# Minibinder design against an SCP domain-containing protein from Rhodobacterales

Target sequence: MNRFASFVAVTALSFVGTTAAAATCVAPANVNQLATEIAAGLNQSRRANGEAPLRFNRRLGQAAMVHACDMGVNDFFDHRGTDGSRPQTRVQSAGYNDCIVAENLAWGYPRSEQIVNGWMNSPGHRRNMLHPRIEEFGIGISQTDKGPYWVLVVGKQC

Starting binder: MGDESKLSPEEREELRELKRELRELKRKYERGEISEEEYKFKKANLKAFIHIIWLAALGLPPDL

Here is the predicted structure of the unmutated complex.
């Protein structure tokens, strides 16, 4: 019967929360090279396996960039964003009218060849790379002290 | 990178929209609506998207 005890715990925790003002999204200095190498490696892998090349889509790129940023700033590695978002909700928020969406993630390796080869040697990631019905892709890369975060989003619009 | 005849209609539309987004991003920064850090990150990614479109159309890496 102590109704006043509940008020003390709430205020102390709410105000200790640190703003992440010092944590900002950073692109790798060579992001143009890395992103174009991922794009080339993706379509080279598709060609070698009898699949049509994918086109870049800016809305998939935006969804990928947002998630690469979230993982880098908040130091995590998961398809679920800190706002509870999933790959589908992120592309929809970017304005992509998705009939198909899939996502490949990687972390730590500094070279795009390592990333493409790693995805192609992982059955689930390989399936996304070679999906026969997707038409478009987007790429996002963020840099941290622990290495880059890499996001590939692939899809087809309705 | 001026030979847009190598781009599909969809790629040309994406390029136009990316250039428009770069201009709007710069205006937001100049108006103080976004931080320098946010501006740099988004600018770098939008420029990378443009490079991807041209590389795919040409089939070769850009000469940087």
């Amino acid at each position: 019967m102590n109704r006043f005890a509940s008020f003390v715990a709430v205020t102390a925790l709410s105000f200790v929360g640190t703003t992440a003002a010092a944590a900002t999204c950073v692109a790798p200095a060579n992001v143009n090279q890395l992103a174009t190498e991922i794009a080339a490696g993706l379509n080279q892998s598709r060609r070698a396996n009898g699949e049509a090349p994918l086109r870049f889509n800016r809305r998939l790129g935006q969804a990928a960039m947002v998630h690469a940023c979230d993982m880098g700033v908040n130091d995590f590695f998961d398809h679920r964003g800190t706002d509870g978002s999933r790959p589908q909700t992120r592309v929809q928020s970017a304005g992509y009218n998705d009939c198909i969406v899939a996502e490949n993630l990687a972390w730590g390796y500094p070279r795009s060849e390592q990333i493409v080869n790693g995805w192609m040697n992982s059955p689930g990631h390989r399936r996304n790379m070679l999906h026969p019905r997707i038409e478009e892709f987007g790429i996002g890369i963020s840099q941290t002290d622990k290495g880059p975060y890499w996001v590939l989003v692939v899809g087809k619009q309705c | 990178m001026g030979d847009e005849s190598k781009l599909s209609p969809e790629e040309r539309e994406e390029l136009r929209e990316l250039k428009r987004e770069l201009r709007e991003l710069k205006r937001k920064y100049e108006r103080g609506e976004i931080s320098e850090e946010e501006y740099k990150f988004k600018k770098a990614n939008l420029k990378a998207f443009i490079h991807i479109i041209w590389l795919a159309a040409l089939g070769l890496p850009p000469d940087l």

All structures and outcomes here are computed predictions, and none was confirmed by experiment.

## Helix 2 near target Thr24 and Cys25, helix 1 near target Arg58

The first mutant had glutamine in place of binder Glu37, and the predicted outcome for engagement of the target was no change. Both side chains rested against target Thr24, suggesting that this helix 2 contact did not need a charge. The starting design remained the parent.

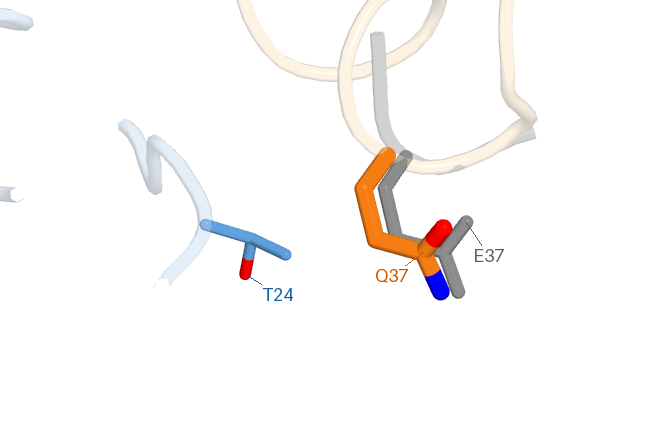
Glutamine in place of Glu37 beside target Thr24, with the old side chain gray, the new one orange and target residues blue. The close-ups each come from a single predicted structure, whose polar contacts are dashed; only those that persist from model to model count as bonds in the text.

Owing to arginine in place of Glu17, tyrosine in place of Phe41 and threonine in place of Ala48, the modelled complex weakened greatly. In the parent, Glu17 formed a salt bridge with target Arg58, Ala48 lay against target Val31 and Asn32, and Phe41 sat among target Cys25, Val26, Ala27, Met65, Cys69 and Ser142. The mutant could not be placed reliably, so no single mutation could be blamed.

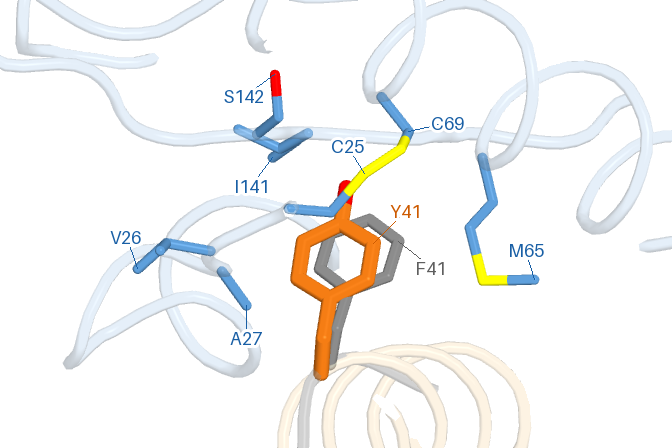
Tyrosine in place of Phe41, overlaid on the parent's pose, with target Cys25, Val26, Ala27, Met65 and Cys69.

The mutant with proline in place of Glu17 was predicted to be strongly affinity-lowering. Proline still touched target Arg58, but the salt bridge was gone. Binder Ala48 also left target Val31, while binder His51 reached Thr36. Besides removing the charge, proline probably strained helix 1, since it lacks a backbone hydrogen-bond donor.

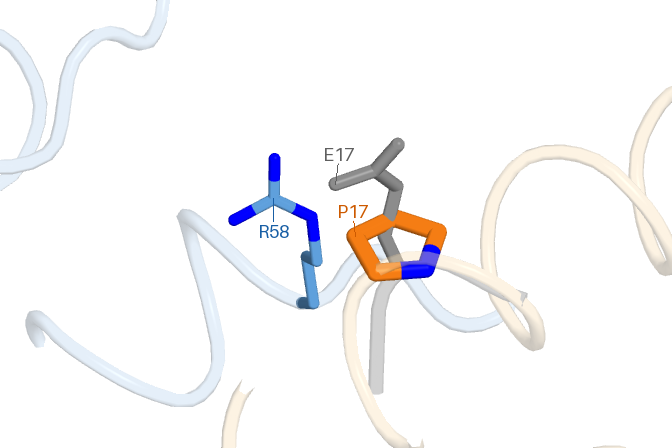
Proline in place of Glu17, with target Arg58.

Asparagine in place of Glu14 left the binder's predicted hold looser than the parent's. Glu14, on helix 1, had lain against target Arg58, pairing with its charge and hydrogen-bonding to its backbone. Asparagine exchanged all this for a hydrogen bond to the backbone of target Phe56, perhaps being too short to reach Arg58 as well.

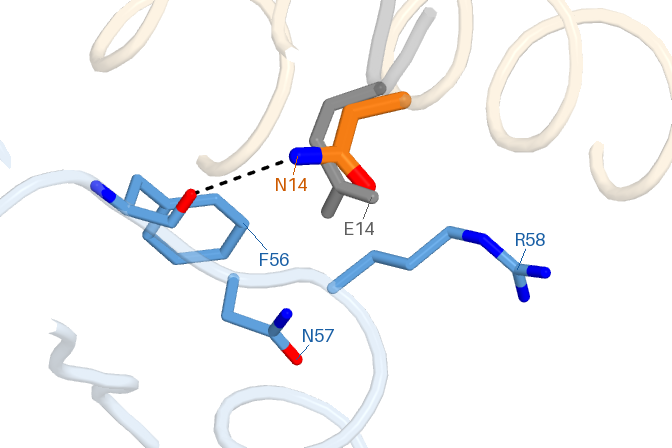
Asparagine in place of Glu14, with target Phe56, Asn57 and Arg58.

## Helix 2 along target Asn32 and Phe56

With tyrosine in place of His51, the computed affinity stayed about where it was. Either ring leaned on target Asn32, so the larger one apparently added little, although binder Lys42 gained a contact with target Met65. The parent was kept.

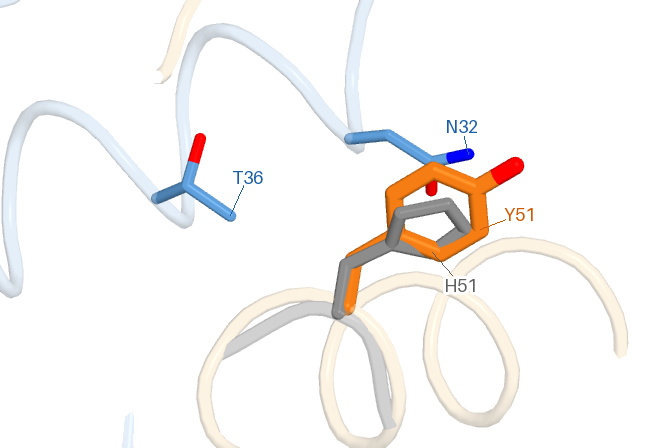
Tyrosine in place of His51, with target Asn32 and Thr36.

Lysine in place of Glu17, serine in place of Asn45 and arginine in place of Ala48 were together predicted to make the binder bind far worse. No dependable arrangement of the complex emerged. The mutations reversed a charge facing target Arg58, shortened a side chain touching target Met65, and added bulk beside target Val31 and Asn32. Any of these could have contributed.

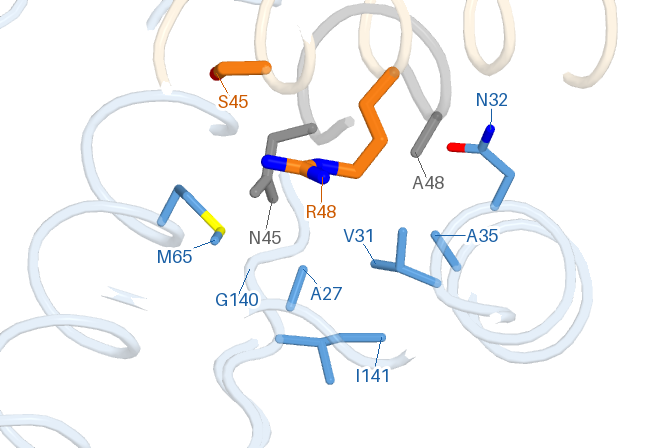
Arginine in place of Ala48 and serine in place of Asn45, with target Val31, Asn32 and Met65.

For glutamate in place of Ala44 with tyrosine in place of Ile53, the predicted outcome was a large loss. Position 44 only grazed target Ala27 and Val31 in either form. Tyr53 kept isoleucine's contact with target Phe56 and added a hydrogen bond to its backbone. However, binder Glu14 lost its hydrogen bond to Arg58, Glu17 its salt bridge and Ala48 its contact with Val31, suggesting that the pair disturbed the wider fit.

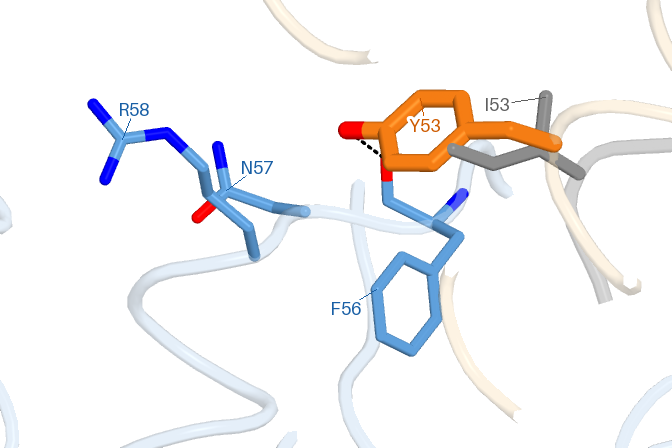
Tyrosine in place of Ile53, with target Phe56, Asn57 and Arg58.

## The target's Phe56 to Arg58 backbone and the sites facing helix 2

Owing to glutamine in place of Glu14, the modelled complex strengthened. The salt bridge disappeared, but glutamine hydrogen-bonded to the backbone of both target Phe56 and Arg58. Its amide can donate as well as accept hydrogen bonds, and its extra length over asparagine plausibly let it span both residues. Binder His51 and Pro62 also gained contacts with target Thr36 and Glu37, respectively. This mutant became the parent.

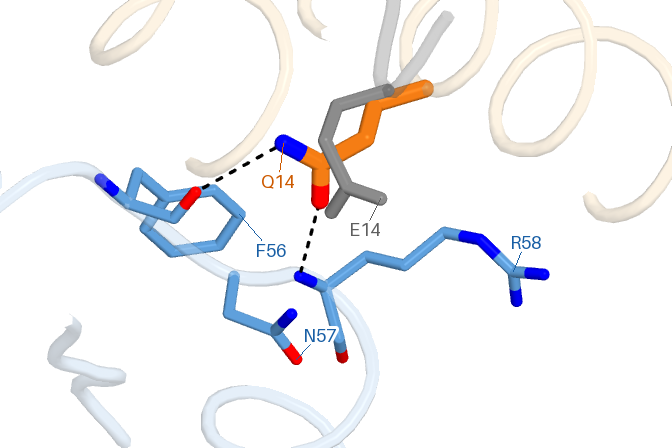
Glutamine in place of Glu14, with target Phe56, Asn57 and Arg58.

The mutant with isoleucine in place of Leu18, leucine in place of Ala48 and methionine in place of Phe49 was predicted to be strongly affinity-lowering. In the parent, Leu18 lay against target Arg58, Phe49 against target Phe56 and Gly61, and Ala48 close enough to target Asn32 to hydrogen-bond through its own backbone. Crowding at position 48 or loss of the ring could have mattered, but the mutant's placement was too uncertain to tell.

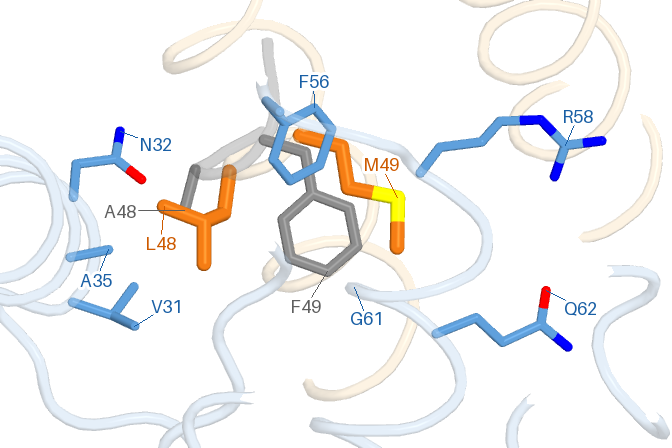
Methionine in place of Phe49 and leucine in place of Ala48, with target Val31, Asn32, Phe56 and Gly61.

Arginine in place of Glu17, tyrosine in place of Phe41 and alanine in place of Leu55 left the predicted hold far looser. Arg17 put positive charge near target Arg58 and Arg59, and Ala55 nearly lost touch with target Thr36. Tyr41 kept the phenylalanine's contacts and added hydrogen bonds to the backbone of target Met65 and Ile141. Repulsion at position 17 seemed the likeliest cause, though it was not isolated.

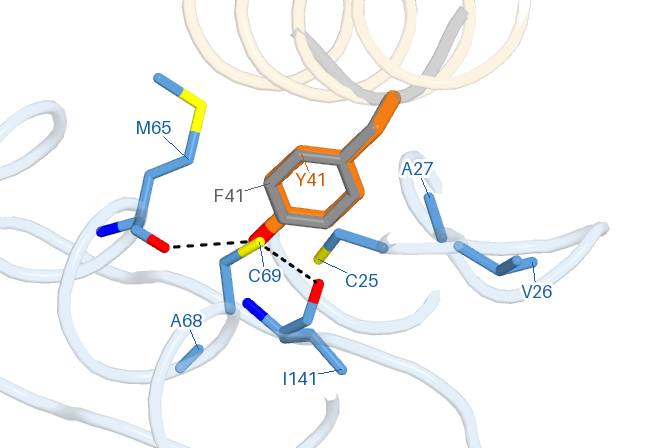
Tyrosine in place of Phe41, with target Cys25, Val26, Ala27, Met65, Cys69 and Ile141.

With tryptophan in place of Glu17, phenylalanine in place of Glu21 and leucine in place of His51, the computed affinity fell sharply. Both glutamates had paired with target Arg58, and His51 had touched target Asn32 and Thr36. Removing the acids may have been costly, but there was no trustworthy model of the complex to confirm it.

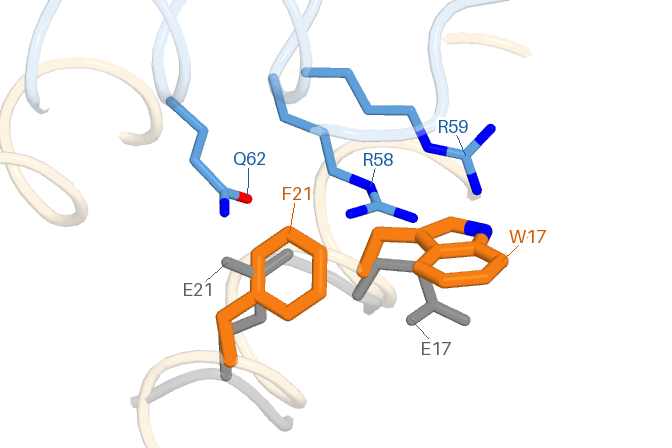
Tryptophan in place of Glu17 and phenylalanine in place of Glu21, overlaid on the parent's pose, with target Arg58, Arg59 and Gln62.

Asparagine in place of Lys47 with tryptophan in place of Phe49 was predicted to make the binder bind better. Position 47 only brushed target Asn32 before and after. Trp49 kept the contacts with target Phe56 and Gly61, extended to Gln62 and Met65, and hydrogen-bonded to the backbone of Ile139. Its larger ring and NH donor offered the likelier explanation, although neither mutation was tested alone. Both were carried forward.

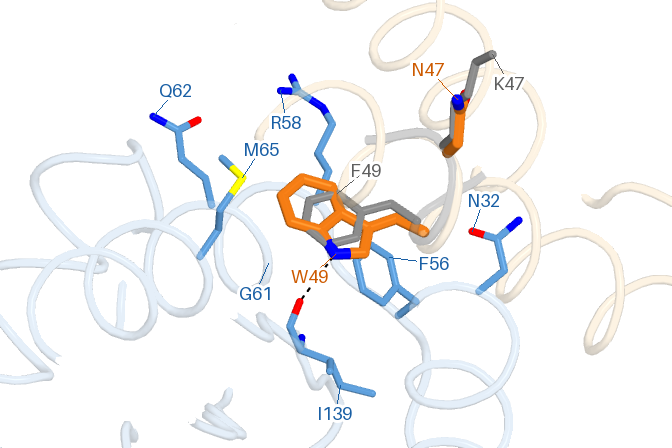
Tryptophan in place of Phe49 and asparagine in place of Lys47, with target Asn32, Phe56, Gly61, Gln62, Met65 and Ile139.

## The edges near target Phe56, Thr36 and Thr24

For threonine in place of both Gln14 and Leu55, the predicted outcome was essentially no change. Thr14 lost glutamine's backbone hydrogen bonds and only skimmed target Phe56, while Thr55 drew back from target Thr36. Binder Ile53 left Phe56, and binder Glu10 gained a contact with target Arg55. The contacts did not explain why these losses cost so little. The parent was retained.

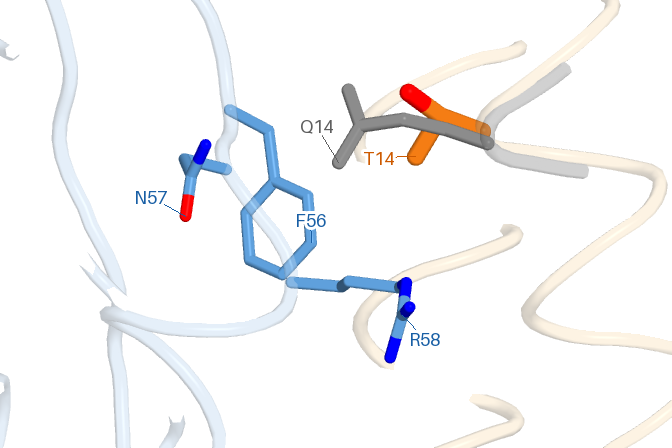
Threonine in place of Gln14, with target Phe56, Asn57 and Arg58.

With glutamine in place of Glu37, now tried on this parent, the modelled complex stayed about as strong as before. The contact with target Thr24 again survived removal of the charge, and the mutation was not adopted.

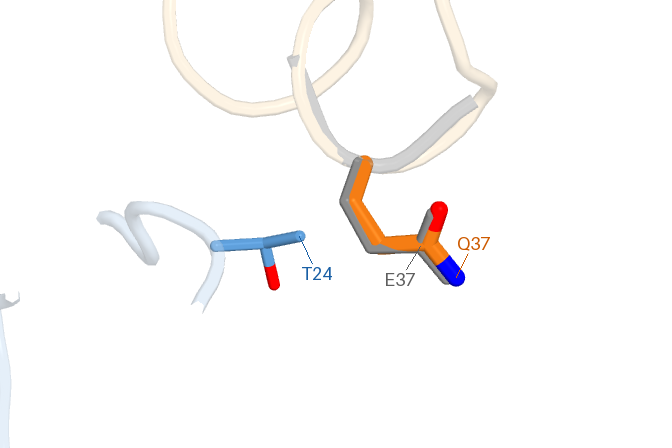
Glutamine in place of Glu37, with target Thr24.

The mutant with valine in place of Leu55 was predicted to be affinity-preserving. The shorter hydrophobic side chain still reached target Thr36, so leucine's full length appeared unnecessary. The parent kept Leu55.

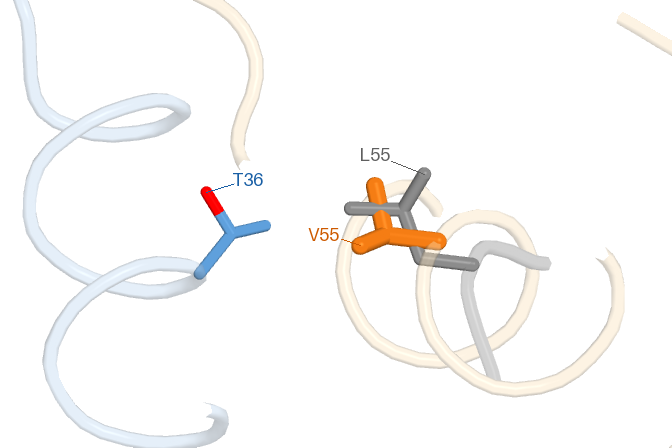
Valine in place of Leu55, with target Thr36.

## The pocket at target Met65 and Cys69, and the flank of Arg58

Glutamate in place of Phe41 with lysine in place of His51 left the predicted hold far looser. His51 had touched target Thr36, while Phe41 had occupied the largely nonpolar pocket around target Val26, Met65 and Cys69. Burying a carboxylate there would probably be costly, but the binder's position was unresolved and the mutations were not separated.

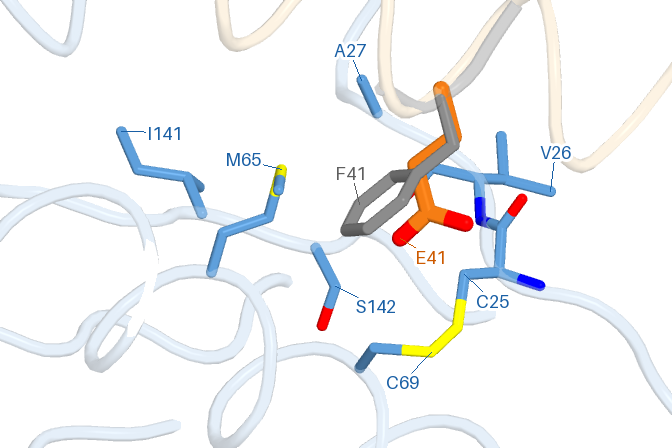
Glutamate in place of Phe41, overlaid on the parent's pose, with target Cys25, Val26, Ala27, Met65 and Cys69.

With glutamate in place of Leu18, the computed affinity fell steeply. Glu18 kept leucine's contact with target Arg58 and even added a salt bridge, but binder Gln14 lost its hydrogen bond to the Arg58 backbone. Leucine may have supplied nonpolar support for the arginine's long side chain, or between the binder's helices, that another acid could not replace.

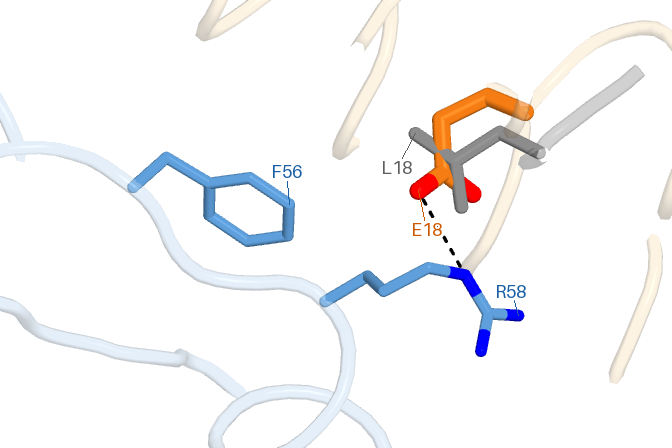
Glutamate in place of Leu18, with target Phe56 and Arg58.

Alanine in place of Glu37, tyrosine in place of Phe41 and arginine in place of His51 were together predicted to make the binder bind better. Ala37 still met target Thr24, and Arg51 still met target Thr36. Tyr41 preserved the pocket contacts and added hydrogen bonds to the backbone of target Met65 and Cys69. Its hydroxyl was a plausible contributor but was never tested alone, and both earlier Tyr41 mutants, which also carried Arg17, had fared much worse. All three mutations were kept.

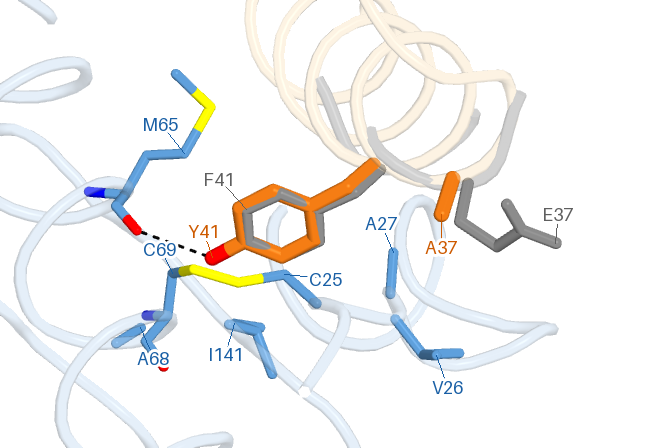
Tyrosine in place of Phe41 and alanine in place of Glu37, with target Cys25, Val26, Ala27, Met65 and Cys69.

## The whole interface

That last mutant was the best overall, with a confidently modelled interface and far better predicted binding than the start. It carried Gln14, Ala37, Tyr41, Asn47, Trp49 and Arg51.

Final binder: MGDESKLSPEEREQLRELKRELRELKRKYERGEISEAEYKYKKANLNAWIRIIWLAALGLPPDL

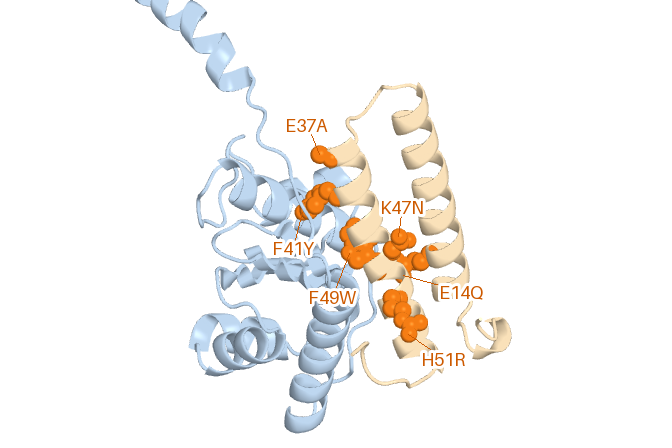
The final complex, with the target pale blue, the binder pale orange and side chains differing from the start as orange spheres.

On helix 2, the predictions favored aromatic side chains that could also hydrogen-bond to the target's backbone: Tyr41 in the pocket by target Met65 and Cys69, and Trp49 between target Phe56 and Met65. Both arrived alongside other mutations. Small Ala48 against target Val31 and Asn32, Asn45 by Met65, and hydrophobic Ile52 and Ile53 on Phe56 completed this face. Binder positions 37, 51 and 55 appeared more tolerant.

On helix 1, the predictions favored Glu17 and Glu21 near target Arg58, with nonpolar Leu18 between them. At position 14, glutamine did better than glutamate and asparagine did worse, although threonine was tolerated in a double mutant.

The predictions argued against proline at binder position 17 and an acid at 18. Less certainly, since the evidence came from combined mutations, they also disfavored positive charge at 17, an acid at 41, larger side chains at 48, and Glu44 together with Tyr53.